# A minibinder against an archaeal HEPN domain-containing protein

The target was a HEPN domain-containing protein from Archaea.

Target sequence: MIVEKAREWLKKAETDLKVANILIREGIYDYSLFHSQQAVEKYLKAFLTYHNKPFGKTHNIPLLLSLCAEIDQSFEDLLKLDFSILFPLGVTIRYPIGREVTEDEAKEAIEIAEKVREFILRKTG

Starting binder sequence: GVNEEEIVEAMEYILEDMEELIEDLEEEVEETGDEDLKYQLIEYKKMYKKFKEEFAKIEKMFEAGEPLSKYLGPKGFLGKLVKTYARLYMLLQ

Co-folded model of the target and the binder:
């Protein structure tokens, strides 16, 4: 079922966000940022799944965002926002990022993932 | 501190998602015949098995009410697990 598959993506995204918060407490900031990226990816996949829009096996967040915008143009507002902290890895997720991630950077990434979460939940509820 | 139940749940989640990524890597090896990916698949399967075995011990300790502190932090089991998961994820990009 499409709705059940979308809920599966949402549950995974929620868990990635929980993992990101746990990793900050454990002092593992670079992988906390990575799990924030994972959460964003899975929230976008949840939206696409909810609308029966195929995306293949991609992990490319900019591509996923553009696919979402094809369904709902309000995602263009999301594209204007500060995804730069999630994309120190560029268009693809390239981990490790070649420098130390700070606690503040990991927290900022969580905040962005939470904004995406709120946006997606309004669109899939 | 951090709720140990939440940490155990996080470890289990990461292991489940790692298994899915290994399945994806298996499919890519079959589709491409890439010998380098085949070597890496073998290594990730070995690492996954070791993580599963260690996690089983951690679960038993948690169920017995024993402290999990030695498995935490960047150099403990959790840090090693998330590092390995991220490397596997990046391989599939």

All structures and binding outcomes described here came from computational predictions of the interface, and none was measured.

## The tyrosines of the first and third helices

The first trial changed binder tyrosine 13 to asparagine and leucine 72 to isoleucine, a pair predicted to reduce affinity. From the first helix, Tyr13 had lain against target Lys12, Thr15 and Asp16, hydrogen bonding to Asp16, Lys42 and the Lys12 backbone. The shorter asparagine reached only Thr15. In a binder loop, Ile72 settled against target Glu26, but neighbouring Gly73 lost its backbone hydrogen bond to that residue. Either substitution could have been responsible.

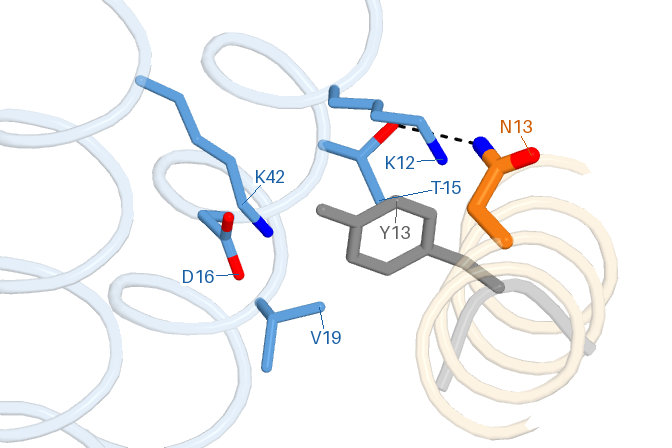
Binder tyrosine 13 (gray) to asparagine (orange), with target Lys12, Thr15, Asp16, Val19 and Lys42 in blue. Only one of the repeated predictions is pictured each time, with dashes for its possible hydrogen bonds; the description keeps to bonds found in a majority of the models.

With tyrosine 89 changed to threonine, the binder was expected to bind less tightly than the running best, still the starting design. Tyr89, in the third helix, had rested on target Phe34, Gln38 and His59 and hydrogen bonded to Gln38, Glu41 and His59. Threonine kept only Phe34, and binder Tyr13 also loosened its hold. Threonine has a hydroxyl too, but apparently lacked the reach to deliver it.

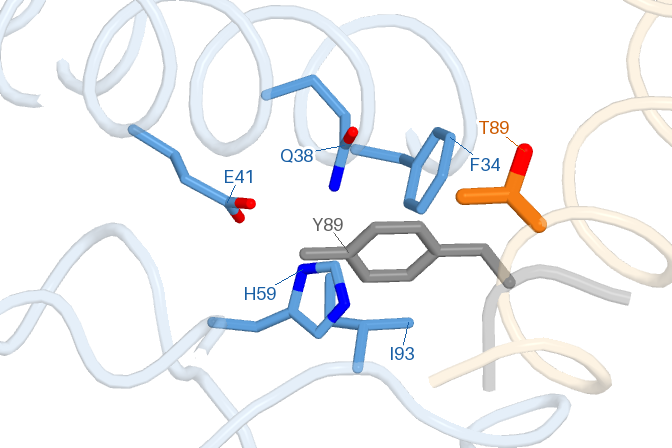
Tyrosine 89 to threonine, with target Phe34, Gln38, Glu41 and His59.

## The binder loop and third helix

Changing lysine 70 to proline was predicted to leave binding about the same, and the substitution was not kept. Neither residue made steady contact with the target from this loop position. Binder Met90 lost touch with target Arg94, at no evident cost.

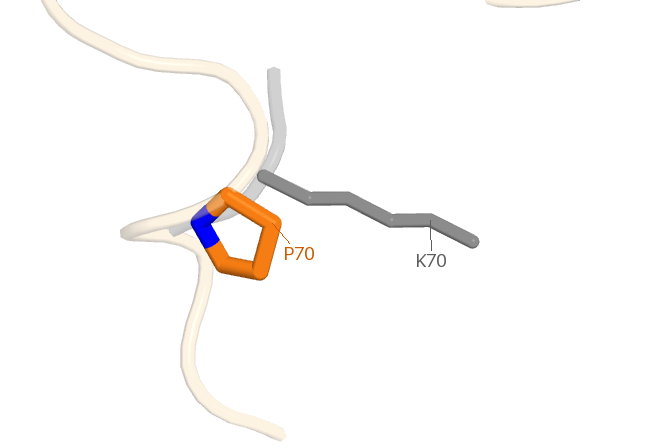
Lysine 70 to proline, with no target residue close enough to be drawn.

Following the substitutions of tyrosine 85 to leucine and methionine 90 to tyrosine, the binder was predicted to bind more tightly, and this variant became the running best. Leu85 retained target Phe34 but gave up the contact with His35 and the hydrogen bond to Gln38. Met90 had lain on target Ile93, Arg94 and Tyr95. Tyr90 left Tyr95, added Phe34 and Gly90, and hydrogen bonded to Gln37. A ring with a polar tip plausibly suited this mixed surface, although the credit belonged to the pair.

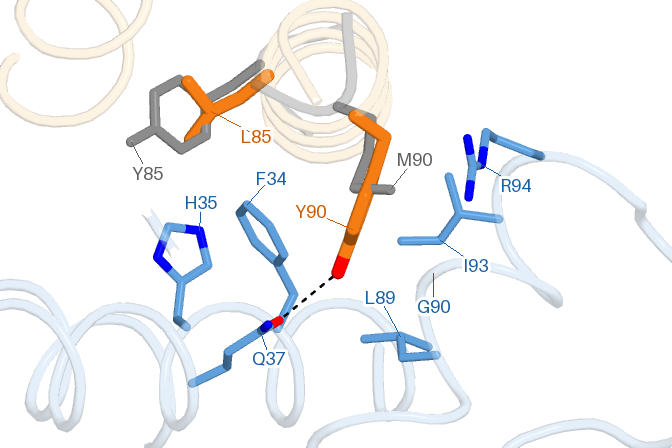
Methionine 90 to tyrosine and tyrosine 85 to leucine, with target Phe34, His35, Gln37, Gly90, Ile93 and Arg94.

The next trial changed valine 82 to isoleucine and tyrosine 90 to glutamate, and against the running best the variant was predicted to bind far more weakly. Binder Val82 had fitted against target Leu23 and Tyr31. The variant could not be placed reliably on the target, so its contacts were unknown. Crowding at position 82 and a charge beside target Phe34 and Ile93 were both possible causes.

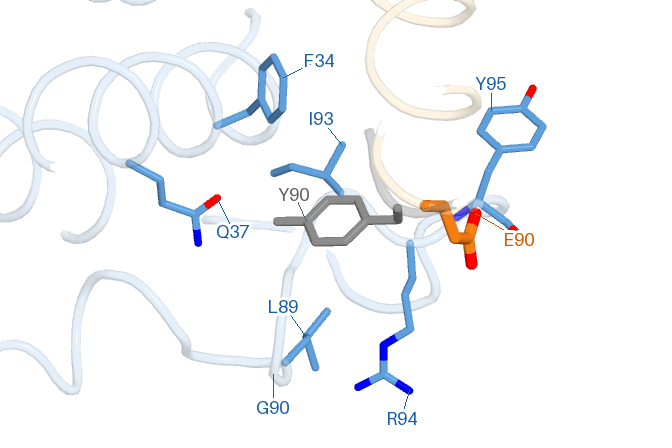
Tyrosine 90 to glutamate, with target Phe34, Gln37, Ile93 and Arg94.

## The start of the first helix and the far end of the third

For glutamate 6 to tyrosine with isoleucine 7 to methionine, the computed verdict was strongly detrimental. Binder Glu6 had formed a salt bridge with target Arg25, whereas tyrosine merely grazed Ile22. Met7 lay more fully against target Ile22 and Glu26 than isoleucine had. The added packing apparently could not replace the charge pair, though the substitutions were not separated.

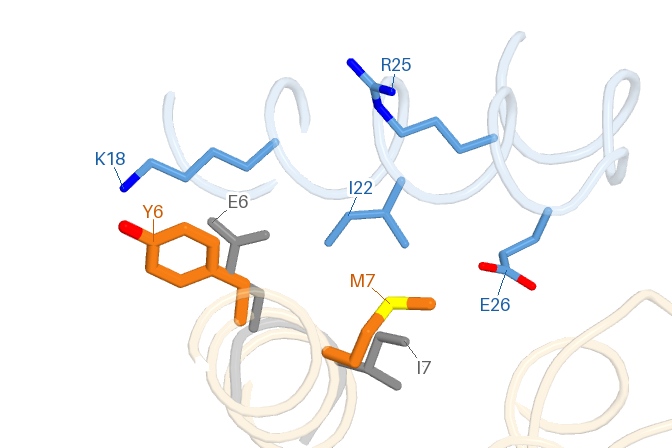
Isoleucine 7 to methionine and glutamate 6 to tyrosine, with target Ile22, Arg25 and Glu26.

Arginine 87 to tyrosine was classed as affinity-reducing in the prediction. The arginine had no lasting partner on the target, and the new ring found Tyr95. However, binder Tyr90, a helical turn away, lost target Phe34 and its hydrogen bond to Gln37. The new contact seemed to come at the expense of more useful ones.

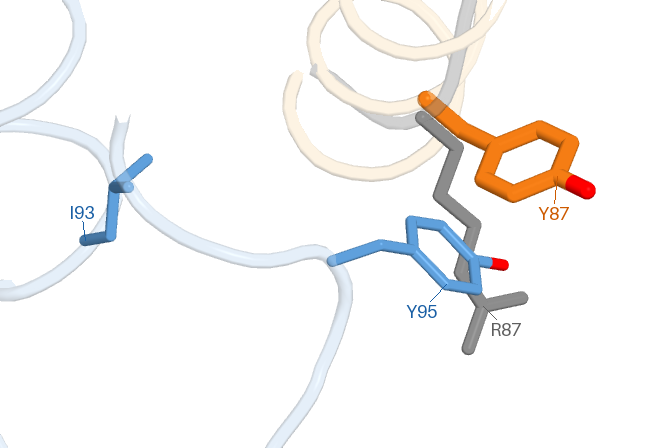
Arginine 87 to tyrosine, with target Ile93 and Tyr95.

## The surface around target Asp16 and Val19

With tyrosine 13 changed to tryptophan and tyrosine 90 to threonine, the binder was expected to bind less tightly. Trp13 lay on target Thr15, Lys18 and Val19 with none of the tyrosine's hydrogen bonds, and binder Asp17 lost its salt bridge to target Lys42. Thr90 touched only target Arg94. Both helices had lost polar contacts, so neither substitution could be singled out.

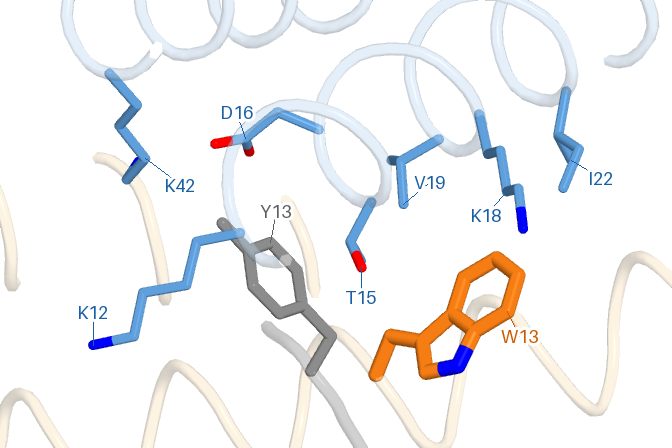
Tyrosine 13 to tryptophan, with target Lys12, Thr15, Asp16, Lys18, Val19 and Lys42.

Given tyrosine 13 to lysine alone, the binder was predicted to bind much worse. Lysine kept only the contact with target Thr15 and formed no salt bridge with Asp16. Its charge may also have been unwelcome near target Lys12 and Lys42. Asparagine, tryptophan and lysine had all failed to reproduce the tyrosine's hydrogen bonds, suggesting that the site needed a hydroxyl held at the end of a ring.

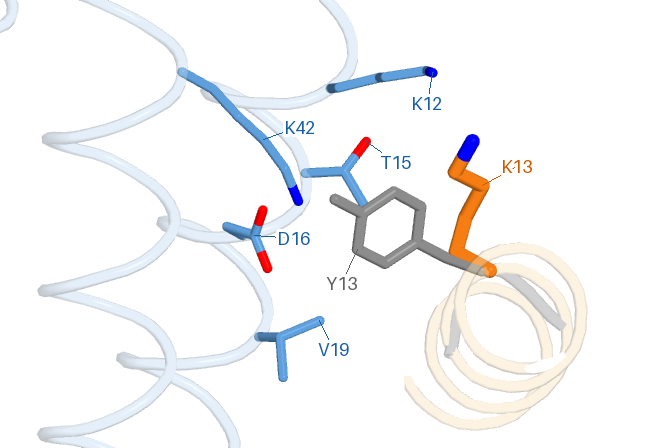
Tyrosine 13 to lysine, with target Lys12, Thr15, Asp16 and Lys42.

Following the substitution of alanine 10 to leucine, modelled binding was far weaker. The alanine, in the first helix, had only brushed target Val19 and Ile22. Leucine pressed against these and Lys18, while the salt bridge from binder Glu6 to target Arg25 disappeared. The extra bulk probably shifted the helix from its preferred position.

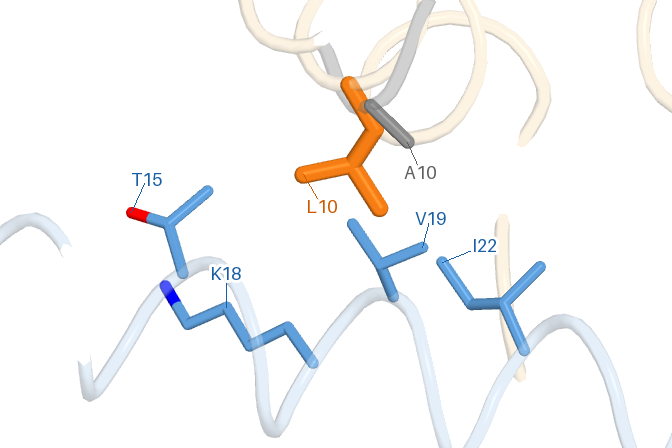
Alanine 10 to leucine, with target Lys18, Val19 and Ile22.

A variant combining alanine 10 to methionine with tyrosine 90 to phenylalanine was predicted to bind more weakly than the running best. Met10 reached the same target residues as leucine had, and binder Glu6 again lost Arg25. Phe90, lacking a hydroxyl, could not hydrogen bond to target Gln37 and touched only Arg94. The contacts did not explain why this pair cost less than Leu10 alone, though methionine's flexibility may have helped.

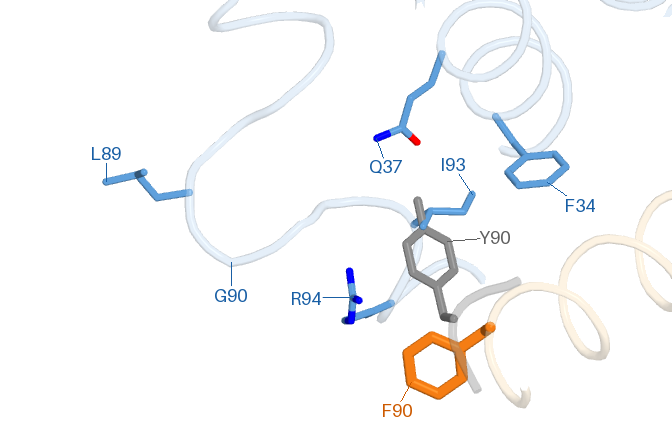
Tyrosine 90 to phenylalanine, with target Phe34, Gln37, Ile93 and Arg94.

## The region around target Leu23 and Arg25

Leucine 78 to phenylalanine with tyrosine 90 to lysine received a strongly detrimental computed verdict. Binder Leu78, in the third helix, had rested on target Leu23. No dependable bound arrangement emerged for the variant. The ring may have been too bulky there, or Lys90 may have been repelled by target Arg94.

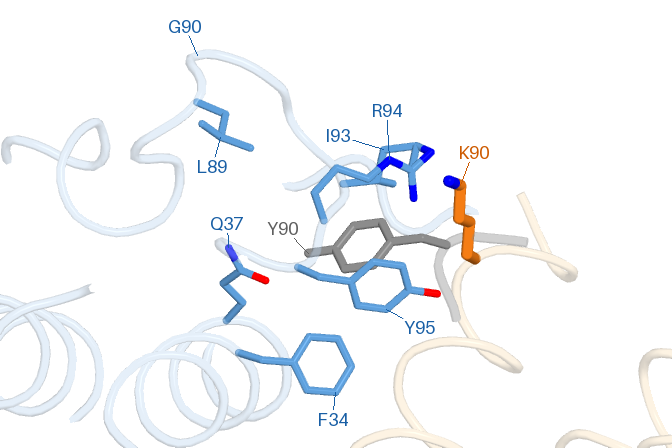
Tyrosine 90 to lysine, with target Phe34, Gln37, Ile93 and Arg94.

Glutamate 6 to leucine with glycine 73 to lysine was predicted to reduce affinity greatly. Leu6 exchanged the salt bridge with target Arg25 for nonpolar contact with Ile22. In the binder loop, Lys73 lacked the glycine's backbone hydrogen bond to target Glu26, and Pro74 came away from target Ile28. Glycine permits backbone shapes that other residues resist, so the loop may have shared in the loss.

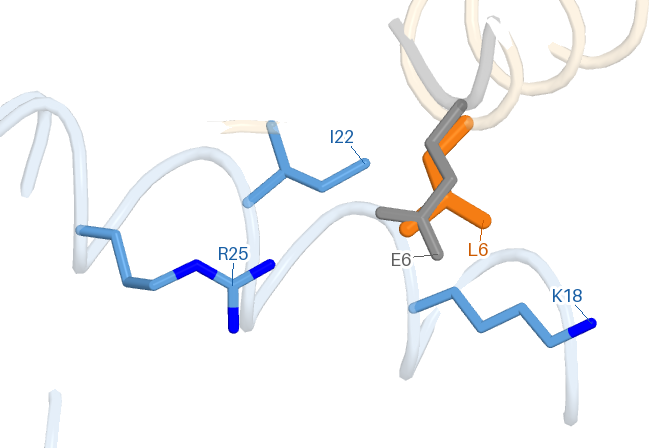
Glutamate 6 to leucine, with target Lys18, Ile22 and Arg25.

With glutamate 4 changed to aspartate and glutamate 5 to lysine, the binder was expected to bind more tightly, and the variant became the running best. Neither position steadily touched the target before or after, so contacts did not explain the gain. An effect on the binder's overall charge or on the start of its first helix was conceivable.

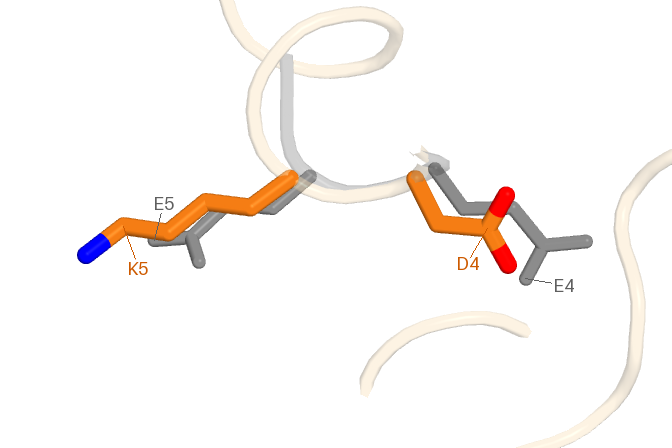
Glutamate 4 to aspartate and glutamate 5 to lysine, with no target residue close enough to be drawn.

When valine 82 was changed to alanine, the binder was predicted to bind much worse. Alanine kept target Tyr31 but no longer reached Leu23. Farther along the helix, binder Tyr90 lost target Phe34 and its hydrogen bond to Gln37. The valine's methyl groups thus appeared to help seat the third helix as well as cover the nonpolar surface beneath them.

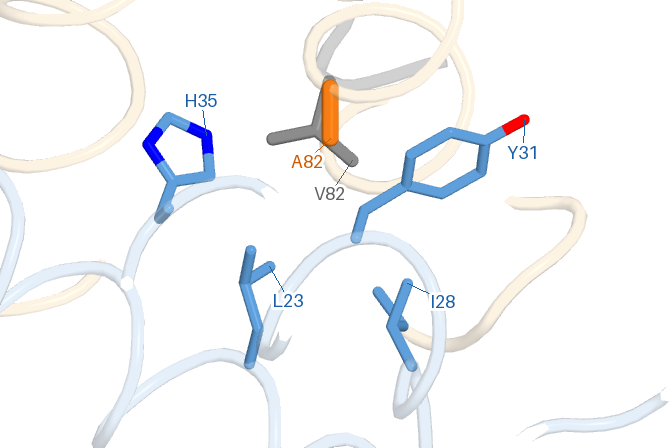
Valine 82 to alanine, with target Leu23, Ile28, Tyr31 and His35.

## Charge pairs of the first helix

Following the substitution of aspartate 17 to glutamate, the binder was predicted to bind more tightly, giving a new running best. Asp17 had paired with target Lys42 but sat close to the similarly charged Asp16. Glutamate kept Lys42, added a salt bridge to Lys12 and escaped that close approach. An extra methylene group seemed enough to place the same charge among better partners.

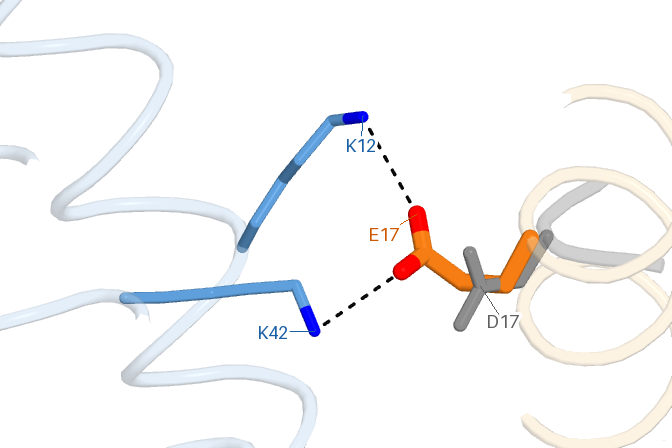
Aspartate 17 to glutamate, with target Lys12 and Lys42.

Compared with the running best, a variant with glutamate 6 to tyrosine and isoleucine 14 to leucine was predicted to bind far more weakly. Tyr6 again lost target Arg25 and scarcely met Ile22. Leu14 made fuller contact with target Val19, and binder Tyr13 gained a hydrogen bond to Lys42, but binder Leu85 left Phe34. Every replacement of Glu6 had now accompanied a large predicted loss, which implicated its salt bridge without isolating it.

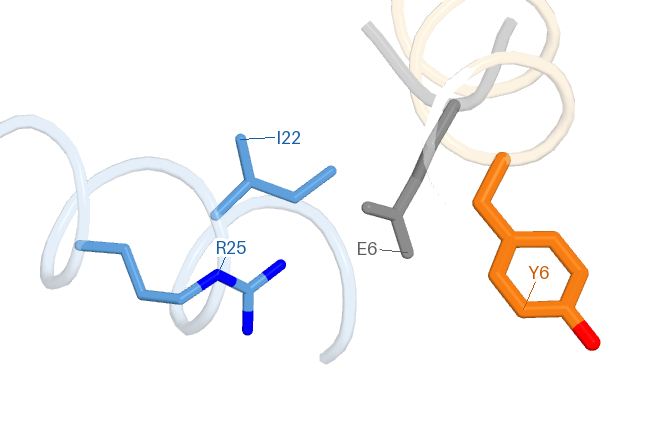
Glutamate 6 to tyrosine, with target Ile22 and Arg25.

For glutamate 17 to aspartate with tyrosine 90 to methionine, both returns to starting residues, the computed verdict was strongly detrimental. Asp17 paired with neither target Lys12 nor Lys42 and again lay near Asp16. Met90 touched only target Ile93, leaving Phe34, Gly90 and Gln37. The result agreed with the earlier gains but did not apportion the loss.

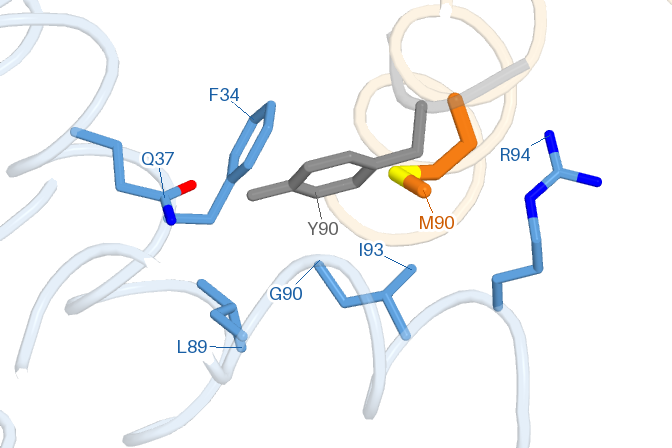
Tyrosine 90 to methionine, with target Phe34, Gln37, Gly90 and Ile93.

## The aromatic surface at target Tyr31 and Phe34

Alanine 86 to tyrosine was predicted to be roughly affinity-neutral and was not kept. The binder's alanine had touched target Tyr31, Phe34 and Ile93, and tyrosine kept Tyr31 and Phe34 but lost Ile93. The site apparently had room for a ring but offered it no new partner.

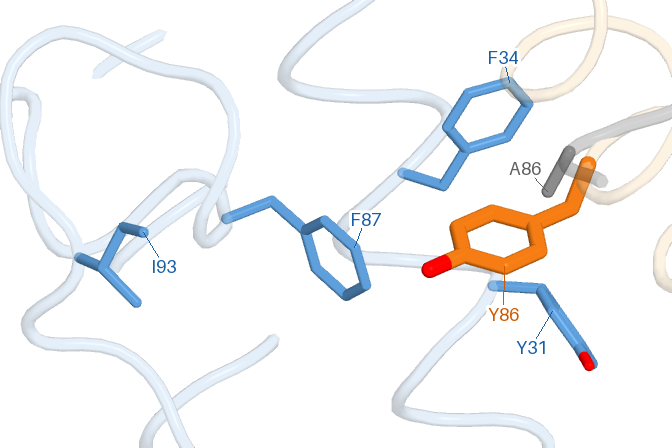
Alanine 86 to tyrosine, with target Tyr31, Phe34, Phe87 and Ile93.

## What the target wanted from a binder

The best design overall carried Asp4, Lys5, Glu17, Leu85 and Tyr90 in place of the starting residues. It was predicted to bind far better than the starting design, with a confidently modelled interface.

Final binder sequence: GVNDKEIVEAMEYILEEMEELIEDLEEEVEETGDEDLKYQLIEYKKMYKKFKEEFAKIEKMFEAGEPLSKYLGPKGFLGKLVKTLARLYYLLQ

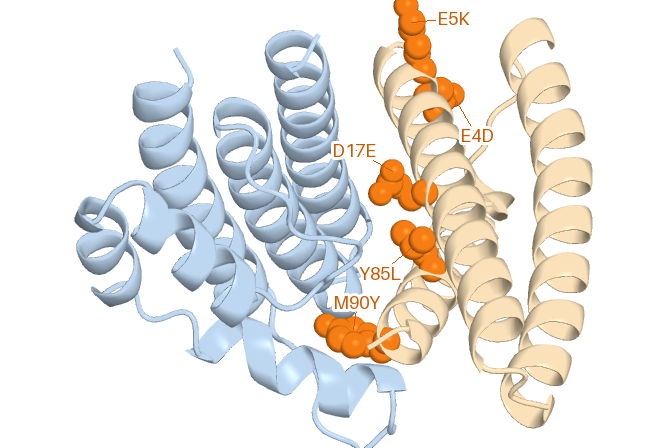
The final complex, with the target in pale blue, the binder in pale orange and side chains that differ from the start as orange spheres.

On the binder's first helix, the predictions favored acidic side chains facing the target's basic ones: Glu6 for Arg25, and glutamate over aspartate at position 17 for Lys12 and Lys42. Binder Glu20 and Glu27 also paired with target Lys12 and Lys57, but were never varied. Position 13 called for tyrosine, which both packed and hydrogen bonded, and position 10 for the small alanine.

On the third helix, the predictions favored nonpolar side chains over target Leu23, Tyr31 and Phe34. Val82 had the most direct support, alongside Leu78, Leu85 and Ala86. Beyond these, binder Tyr89 and Tyr90 combined packing on target Phe34 with hydrogen bonds to Glu41 and Gln37 respectively, although Tyr90 was never substituted alone.

The predictions argued against bulk at binder position 10, tyrosine at 87, lysine at 13, and shortening residues 82 or 89. From paired substitutions only, they also disfavored removing the acid at 6 or placing a charge at 90. Added packing repeatedly failed to improve predicted binding when an established salt bridge or hydrogen bond was lost with it.